User: The target is flagellar export protein FliJ from Halocynthiibacter: MKRRNLEKLKILAKLKLDTELGKLKALESANQILSEEFTSLAQSAACYGTDTDIETTIAYCELSSRWNDWRSMRAVEINTERSNIMAEIDAQKNKAAKAFGQTQALKSLSKSKNSR

The starting binder is a nanobody, numbered sequentially: QVQLVESGGGPVEAGGSLRLSCAASGRGVDEYNLAWFRQAPGKEREFLSVLLPATGYTSIADSVKGRFTMSRDPAKITVYLQMNGLKPEDTAVYYCAADLTGRVGNIVMGAGELDWGQGTQVTVSS

Folding the sequences together gives this model.
Amino acid sequence: MKRRNLEKLKILAKLKLDTELGKLKALESANQILSEEFTSLAQSAACYGTDTDIETTIAYCELSSRWNDWRSMRAVEINTERSNIMAEIDAQKNKAAKAFGQTQALKSLSKSKNSR
Amino acid sequence: QVQLVESGGGPVEAGGSLRLSCAASGRGVDEYNLAWFRQAPGKEREFLSVLLPATGYTSIADSVKGRFTMSRDPAKITVYLQMNGLKPEDTAVYYCAADLTGRVGNIVMGAGELDWGQGTQVTVSS
Repeated sequence: MKRRNLEKLKILAKLKLDTELGKLKALESANQILSEEFTSLAQSAACYGTDTDIETTIAYCELSSRWNDWRSMRAVEINTERSNIMAEIDAQKNKAAKAFGQTQALKSLSKSKNSR
Repeated sequence: QVQLVESGGGPVEAGGSLRLSCAASGRGVDEYNLAWFRQAPGKEREFLSVLLPATGYTSIADSVKGRFTMSRDPAKITVYLQMNGLKPEDTAVYYCAADLTGRVGNIVMGAGELDWGQGTQVTVSS
């Protein structure tokens, strides 16, 4: 009777641990996706004054400036979301550590009963 | 609020290719994260890919990286999942999802207030 209940608790604790680790992995994946999007923004557009006439050069410089402004704003948005996700990761690590400790406590109880 | 219609599924031989389409419509749909998921019989839904609307950046899950790619029709809010080198284990119902919050964490977890399409069946025979 009590051995069957202990085995049920071990199964539930393992399921909870797997759930919390799964959530942690998803948050880490979201942070990675945003990091990769940020990296894709790293290249800025340069303004060139070559053999092209001055009106064409001015147009390129204006477009480049607008592009760089947009890239800067998107980068800020990405880093803001990553900061929020990093806080969620820290909280989720605590939940996973608690769930892991529960599995270890039940494992120790099983060893105690079996070592007779 | 957002309507998602998947199409392009069907039977295919192992090693073959399919392109799935998701036609997205609704107010503000061009600002939503759009994603592909699949669900094999008896399994939980699996995240496959996401498109981030601001940059058009796409990310592919490691389990299918190198075989699947996601893309978007720039003239319409239609996203595609190109599936190459299909295997029998790819047999599943494939779903398109939209994340109204704009939070990448929500769509990667498949959690919260996602809008889902009806799904399209892909069956890969050996």

All structures and binding outcomes here are predictions, untested by experiment.

The first step is L52G/S59K/G102E/R103N. Binder L52 rests on target E37 and S59 on target I33, while G102 and R103 graze target E81. If I introduce these mutations, does binding go down?

Reply: Yes, predicted binding drops sharply. No reliable pose emerges, so contacts cannot explain the loss.

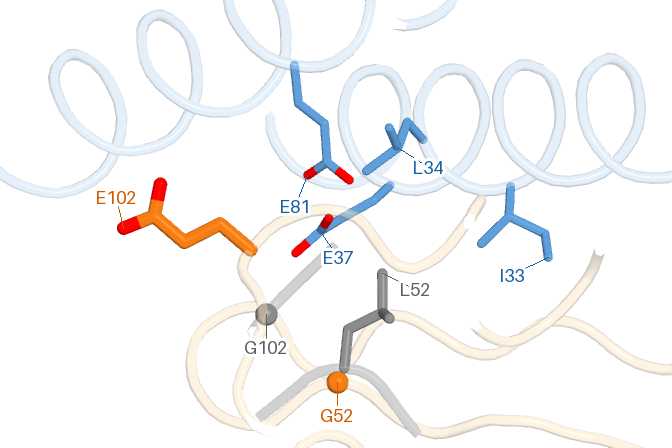
L52G and G102E overlaid on the earlier pose near target I33, L34, E37 and E81, with old side chains gray, new ones orange and target residues blue. These views use one predicted model apiece and draw its polar contacts as dashes; the discussion ignores those that don't recur across predictions.

User: Can you tell me whether G102A/R103V, at the two positions grazing target E81, damages the interface?

Reply: Yes, binding likely suffers badly. Again there is no dependable pose to show why, and the starting design stays.

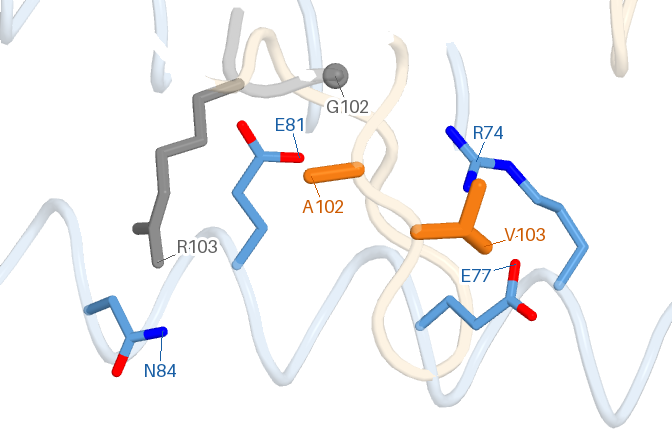
G102A/R103V overlaid on the earlier pose near target R74, E77, E81 and N84.

User: Binder Y57 hydrogen-bonds to target E36, R103 skims target E81 and N84, and V104 sits on target A30, I33 and L34. How does Y57F/R103Y/V104I look?

Reply: Unremarkable, with predicted binding about unchanged, so it is not kept. F57 loses the hydrogen bond but reaches target S40. Y103 lies against target E81 and I85 and hydrogen-bonds to E88, while I104 loses target I33. Gains and losses may cancel.

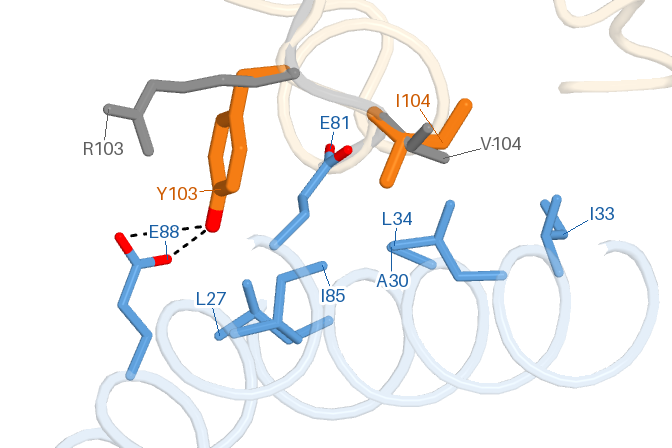
V104I and R103Y with target A30, I33, L34, E81, I85 and E88.

User: Binder P53 has no lasting target contact, and Y57 lies against target E36 and E37. In which direction does P53A/Y57F push binding?

Reply: Upward in the prediction, making this the best design so far. A53 stays off the target, and F57 trades its hydrogen bond for contact with target S40. Elsewhere, the binder's G105 backbone bonds to target E81, and M109 meets target L27. The loops may settle better, though neither mutation can take sole credit.

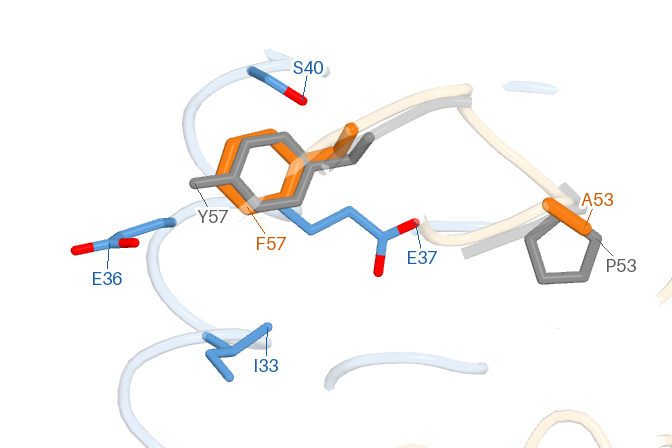
P53A/Y57F with target I33, E36, E37 and S40.

User: Binder T55 hydrogen-bonds to target E37, the G105 backbone bonds to target E81, and N106 has no steady partner. If I add T55S/G105L/N106A, does binding go down?

Reply: No, predicted binding goes up, and all three mutations carry forward. Both bonds survive, S55 touches target W70, and L105 covers target A26, L27 and A30. A106 stays free. Burying leucine on that nonpolar patch plausibly outweighs the loss of binder A54's contact with target R74 and M109's with target L27.

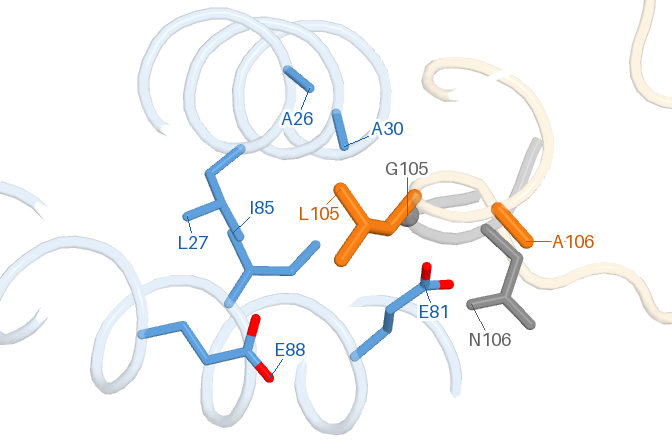
G105L and N106A with target A26, L27, A30 and E81.

User: Binder S59 touches target I33, G102 and R103 brush target E81, and L105 covers that patch. Does S59T/G102S/R103P/L105F damage the interface?

Reply: Yes, binding likely suffers greatly. T59 gains a hydrogen bond to target E36 and P103 leans on target E81, but F105 shifts toward target I85, losing A26, A30 and the backbone bond to E81. The ring may fit poorly, or proline may distort the loop.

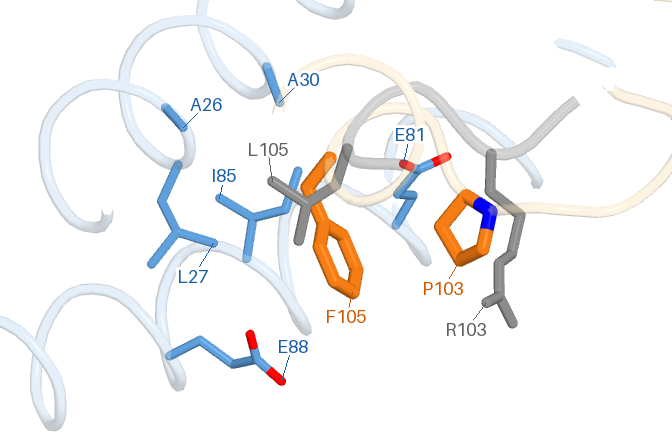
L105F and R103P with target A26, L27, A30, E81 and I85.

User: How does S59V/L105M look, replacing the serine on target I33 and the leucine on target A26, L27 and A30?

Reply: Poor; predicted binding deteriorates severely. Without a trustworthy pose, the cause remains open.

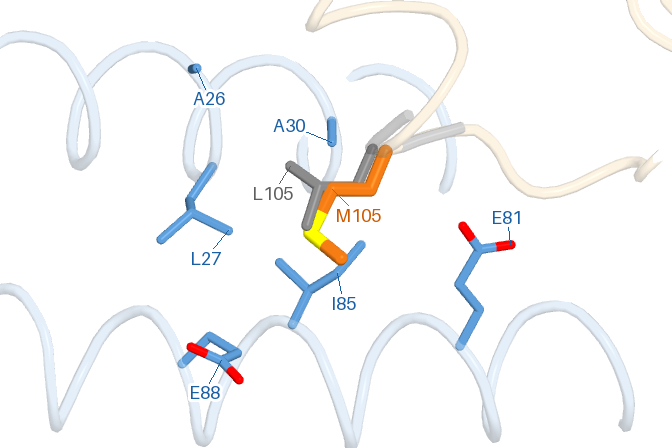
L105M with target A26, L27, A30 and E81.

User: Binder G102 and R103 only brush target E81, and L114 makes no stable contact. Which way does G102N/R103S/L114I push binding?

Reply: Nowhere; predicted binding stays about level, and the step 5 design remains. N102 hydrogen-bonds to target E77, S103 still grazes target E81, and I114 stays clear. This edge of the interface apparently tolerates some polar replacements.

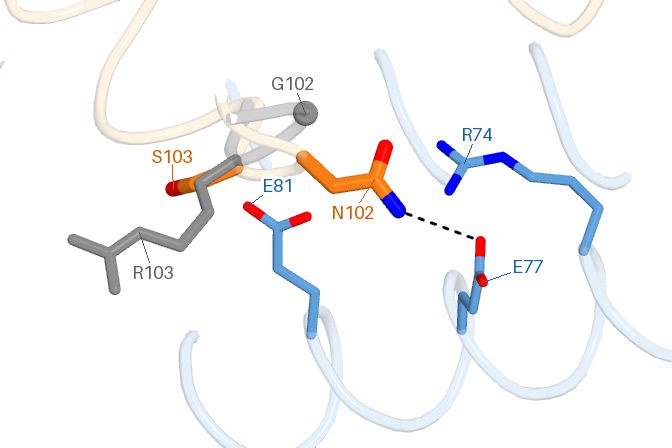
G102N and R103S with target R74, E77 and E81.

User: Binder S55 bonds to target E37, F57 spans target E36, E37 and S40, G102 skims target E81, and V104 covers target A30, I33 and L34. If I introduce S55L/F57H/G102K/V104M, does binding go down?

Reply: No, it is predicted to hold steady, and nothing is adopted. L55 exchanges its bond for packing against target S40, L41, W67 and W70. H57 bonds to target E36, K102 hardly engages, and M104 preserves valine's contacts. The new packing may offset what is lost at target E37.

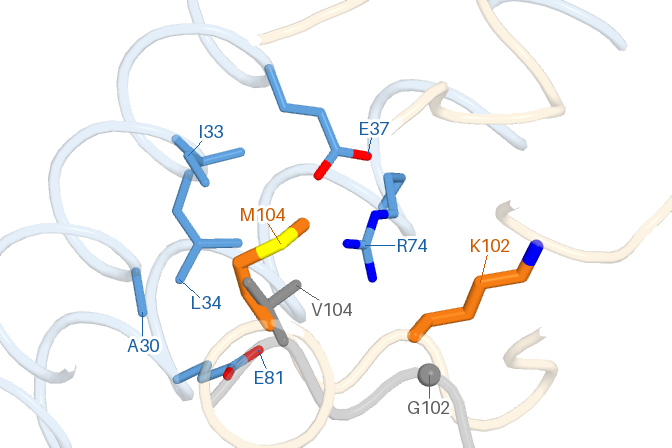
V104M and G102K with target A30, I33, L34, R74 and E81.

User: Binder S55 and F57 both touch target E37, and L105 lies over target A26, L27 and A30. Does restoring the original residues, S55T/F57Y/L105G, damage the interface?

Reply: Yes, binding likely suffers. T55 loses target W70, and Y57 regains its bond to target E36 but leaves E37 and S40. G105 retains only its backbone bond. This suggests that the packing is worth more than tyrosine's hydrogen bond.

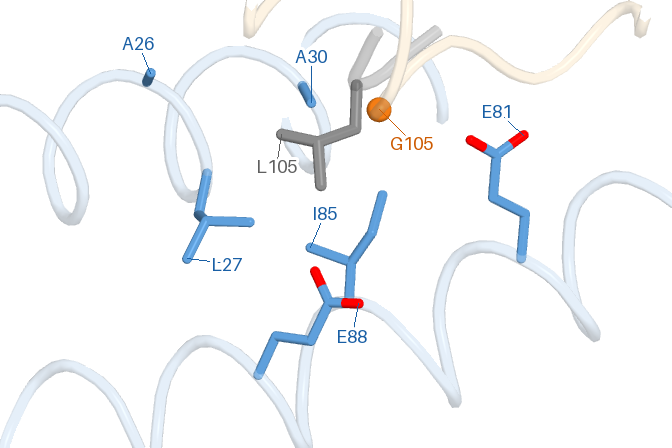
L105G with target A26, L27, A30 and E81.

User: Binder S55 contacts target E37 and W70, and S59 contacts target I33. How does S55L/S59D look?

Reply: Poor; computed binding deteriorates steeply, with no convincing pose. Since L55 is tolerated in step 9, suspicion falls on placing aspartate near the target's acidic E36.

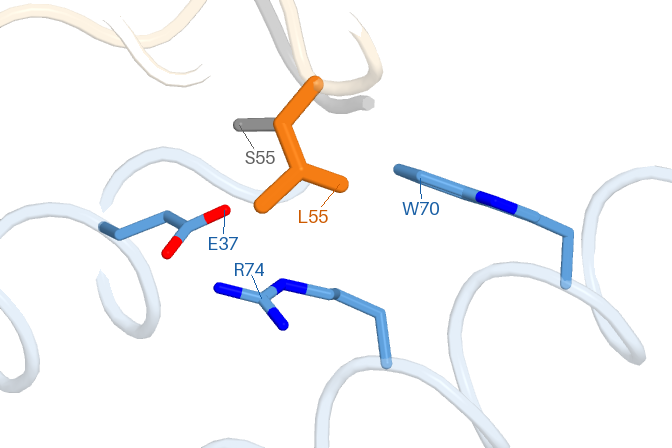
S55L overlaid on the earlier pose near target E37, W70 and R74.

User: At those same serines, in which direction does S55N/S59P push binding?

Reply: Far downward, by prediction. N55 keeps the bond to target E37 but loses its packing there and on W70. P59 still touches target I33, but binder V50 no longer does. Proline may disturb the strand that presents this surface.

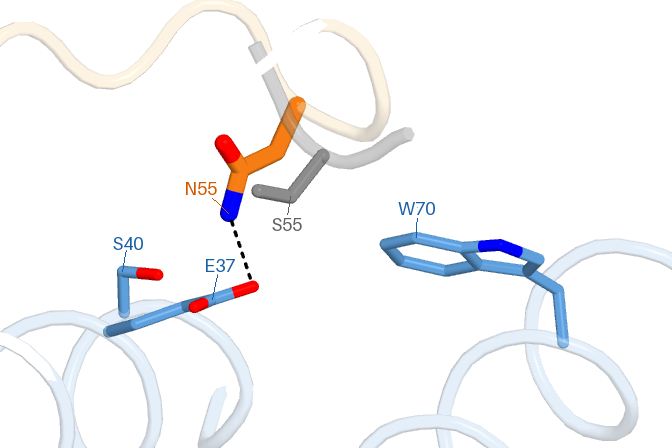
S55N with target E37, S40 and W70.

User: Binder L100 and L114 lack steady contacts, R103 grazes target E81, and M109 just reaches target A26. If I introduce L100K/R103S/M109R/L114I, does binding go down?

Reply: No, predicted binding goes up, and this becomes the best design so far. R109 forms a salt bridge with target E88, S103 hydrogen-bonds to target E81, and binder A54 returns to target R74. K100 and I114 stay unengaged. R103S and L114I also appear in the neutral step 8, so the charge pair is the likeliest contributor, though it is not isolated.

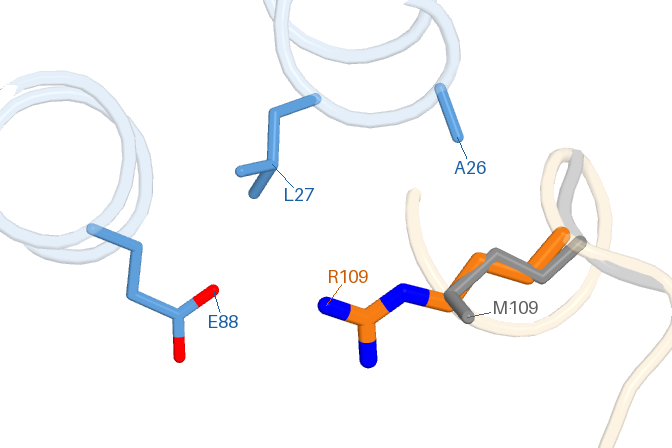
M109R with target A26, L27 and E88.

User: Binder S55 bonds to target E37 and S103 to target E81, while L105 now rests on target L27, A30 and I85. Does S55G/S103D/L105K damage the interface?

Reply: Yes, binding likely suffers heavily. G55 loses its bond, and D103 puts negative charge beside target E81. K105 pairs with target E81 and E88, but the binder loses R109's salt bridge and V104's backbone bond. Repulsion and competition for those glutamates may both contribute.

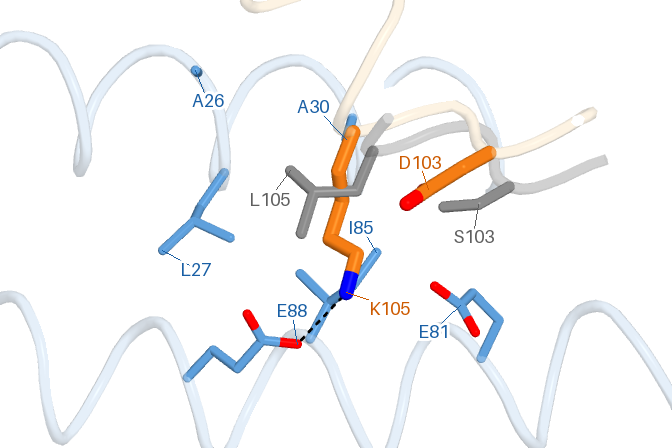
L105K and S103D with target L27, A30, E81, I85 and E88.

User: Binder S55 bonds to target E37, S59 touches target I33 and now bonds to E36, and V108 sits on target A26 and A30. How does S55K/S59D/V108I look?

Reply: Poor; modelled binding deteriorates sharply. I108 adds target S29 and I33, but K55 keeps only target W70. D59 sits close to target E36, which loses its salt bridge with binder K65. Charge repulsion and broken polar contacts probably outweigh the extra packing.

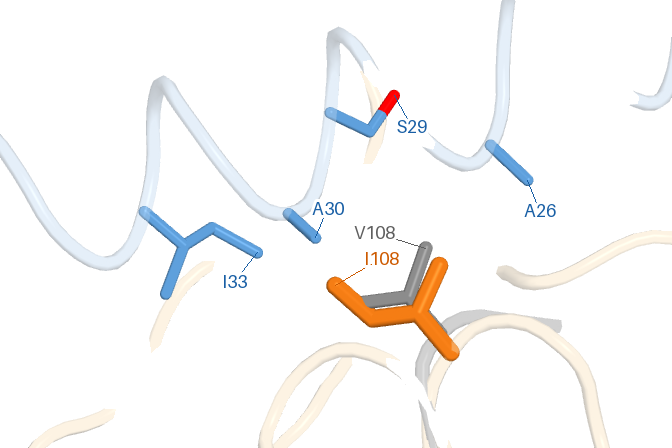
V108I with target A26, S29, A30 and I33.

User: Binder S55 and F57 meet around target E37, and V104 covers target A30, I33 and L34. Which way does S55V/F57R/V104Y push binding?

Reply: Steeply downward in the prediction. V55 touches target E37 without bonding, and R57 has only a hydrogen bond to target S40. Y104 bonds to target E37, abandoning A30 and the backbone bond to E81. Tyrosine may be too bulky for a site that accepts isoleucine and methionine.

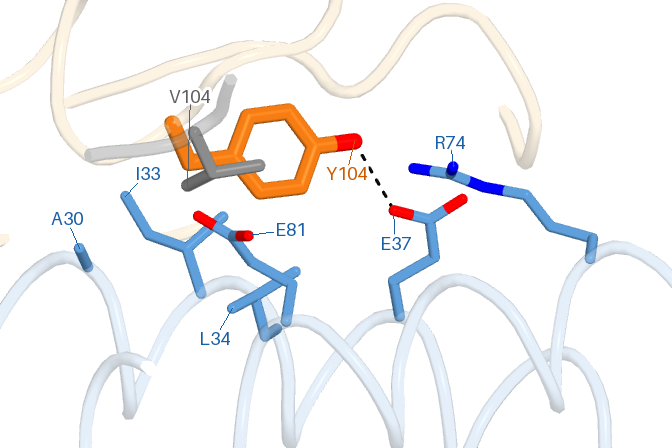
V104Y with target A30, I33, L34, E37 and E81.

User: Which design is best overall?

Reply: The one from step 13, carrying P53A/T55S/Y57F/L100K/R103S/G105L/N106A/M109R/L114I: QVQLVESGGGPVEAGGSLRLSCAASGRGVDEYNLAWFRQAPGKEREFLSVLLAASGFTSIADSVKGRFTMSRDPAKITVYLQMNGLKPEDTAVYYCAADKTGSVLAIVRGAGEIDWGQGTQVTVSS

It is predicted to bind far better than the start, with moderate confidence in its interface.

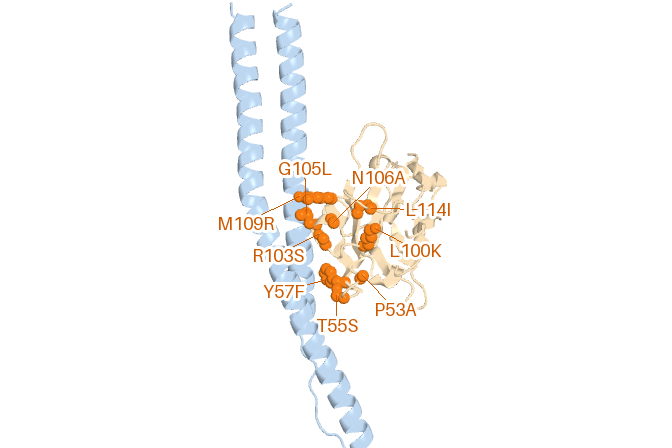
The final complex, with the target pale blue, the binder pale orange and side chains that differ from the start as orange spheres.

User: What does this target want from a binder?

Reply: The predictions favor aliphatic side chains on its nonpolar helical surface: binder V104, L105 and V108 against target A26, L27, A30, I33, L34 and I85, with binder F47 and V50 also on target I33. Binder L52 and F57 add packing against target E37.

They also favor hydrogen-bond donors or positive charges for the surrounding glutamates. Binder S55 pairs with target E37, S59 and K65 with target E36, and R109 with target E88. Binder S103 and the backbone at 104 and 105 hold target E81.

They disfavor aspartate at binder 59 or 103, aromatic rings at 104 or 105, and lysine at 105. Every variant replacing S59 fares much worse. Because mutations always come in groups, these preferences remain inferences.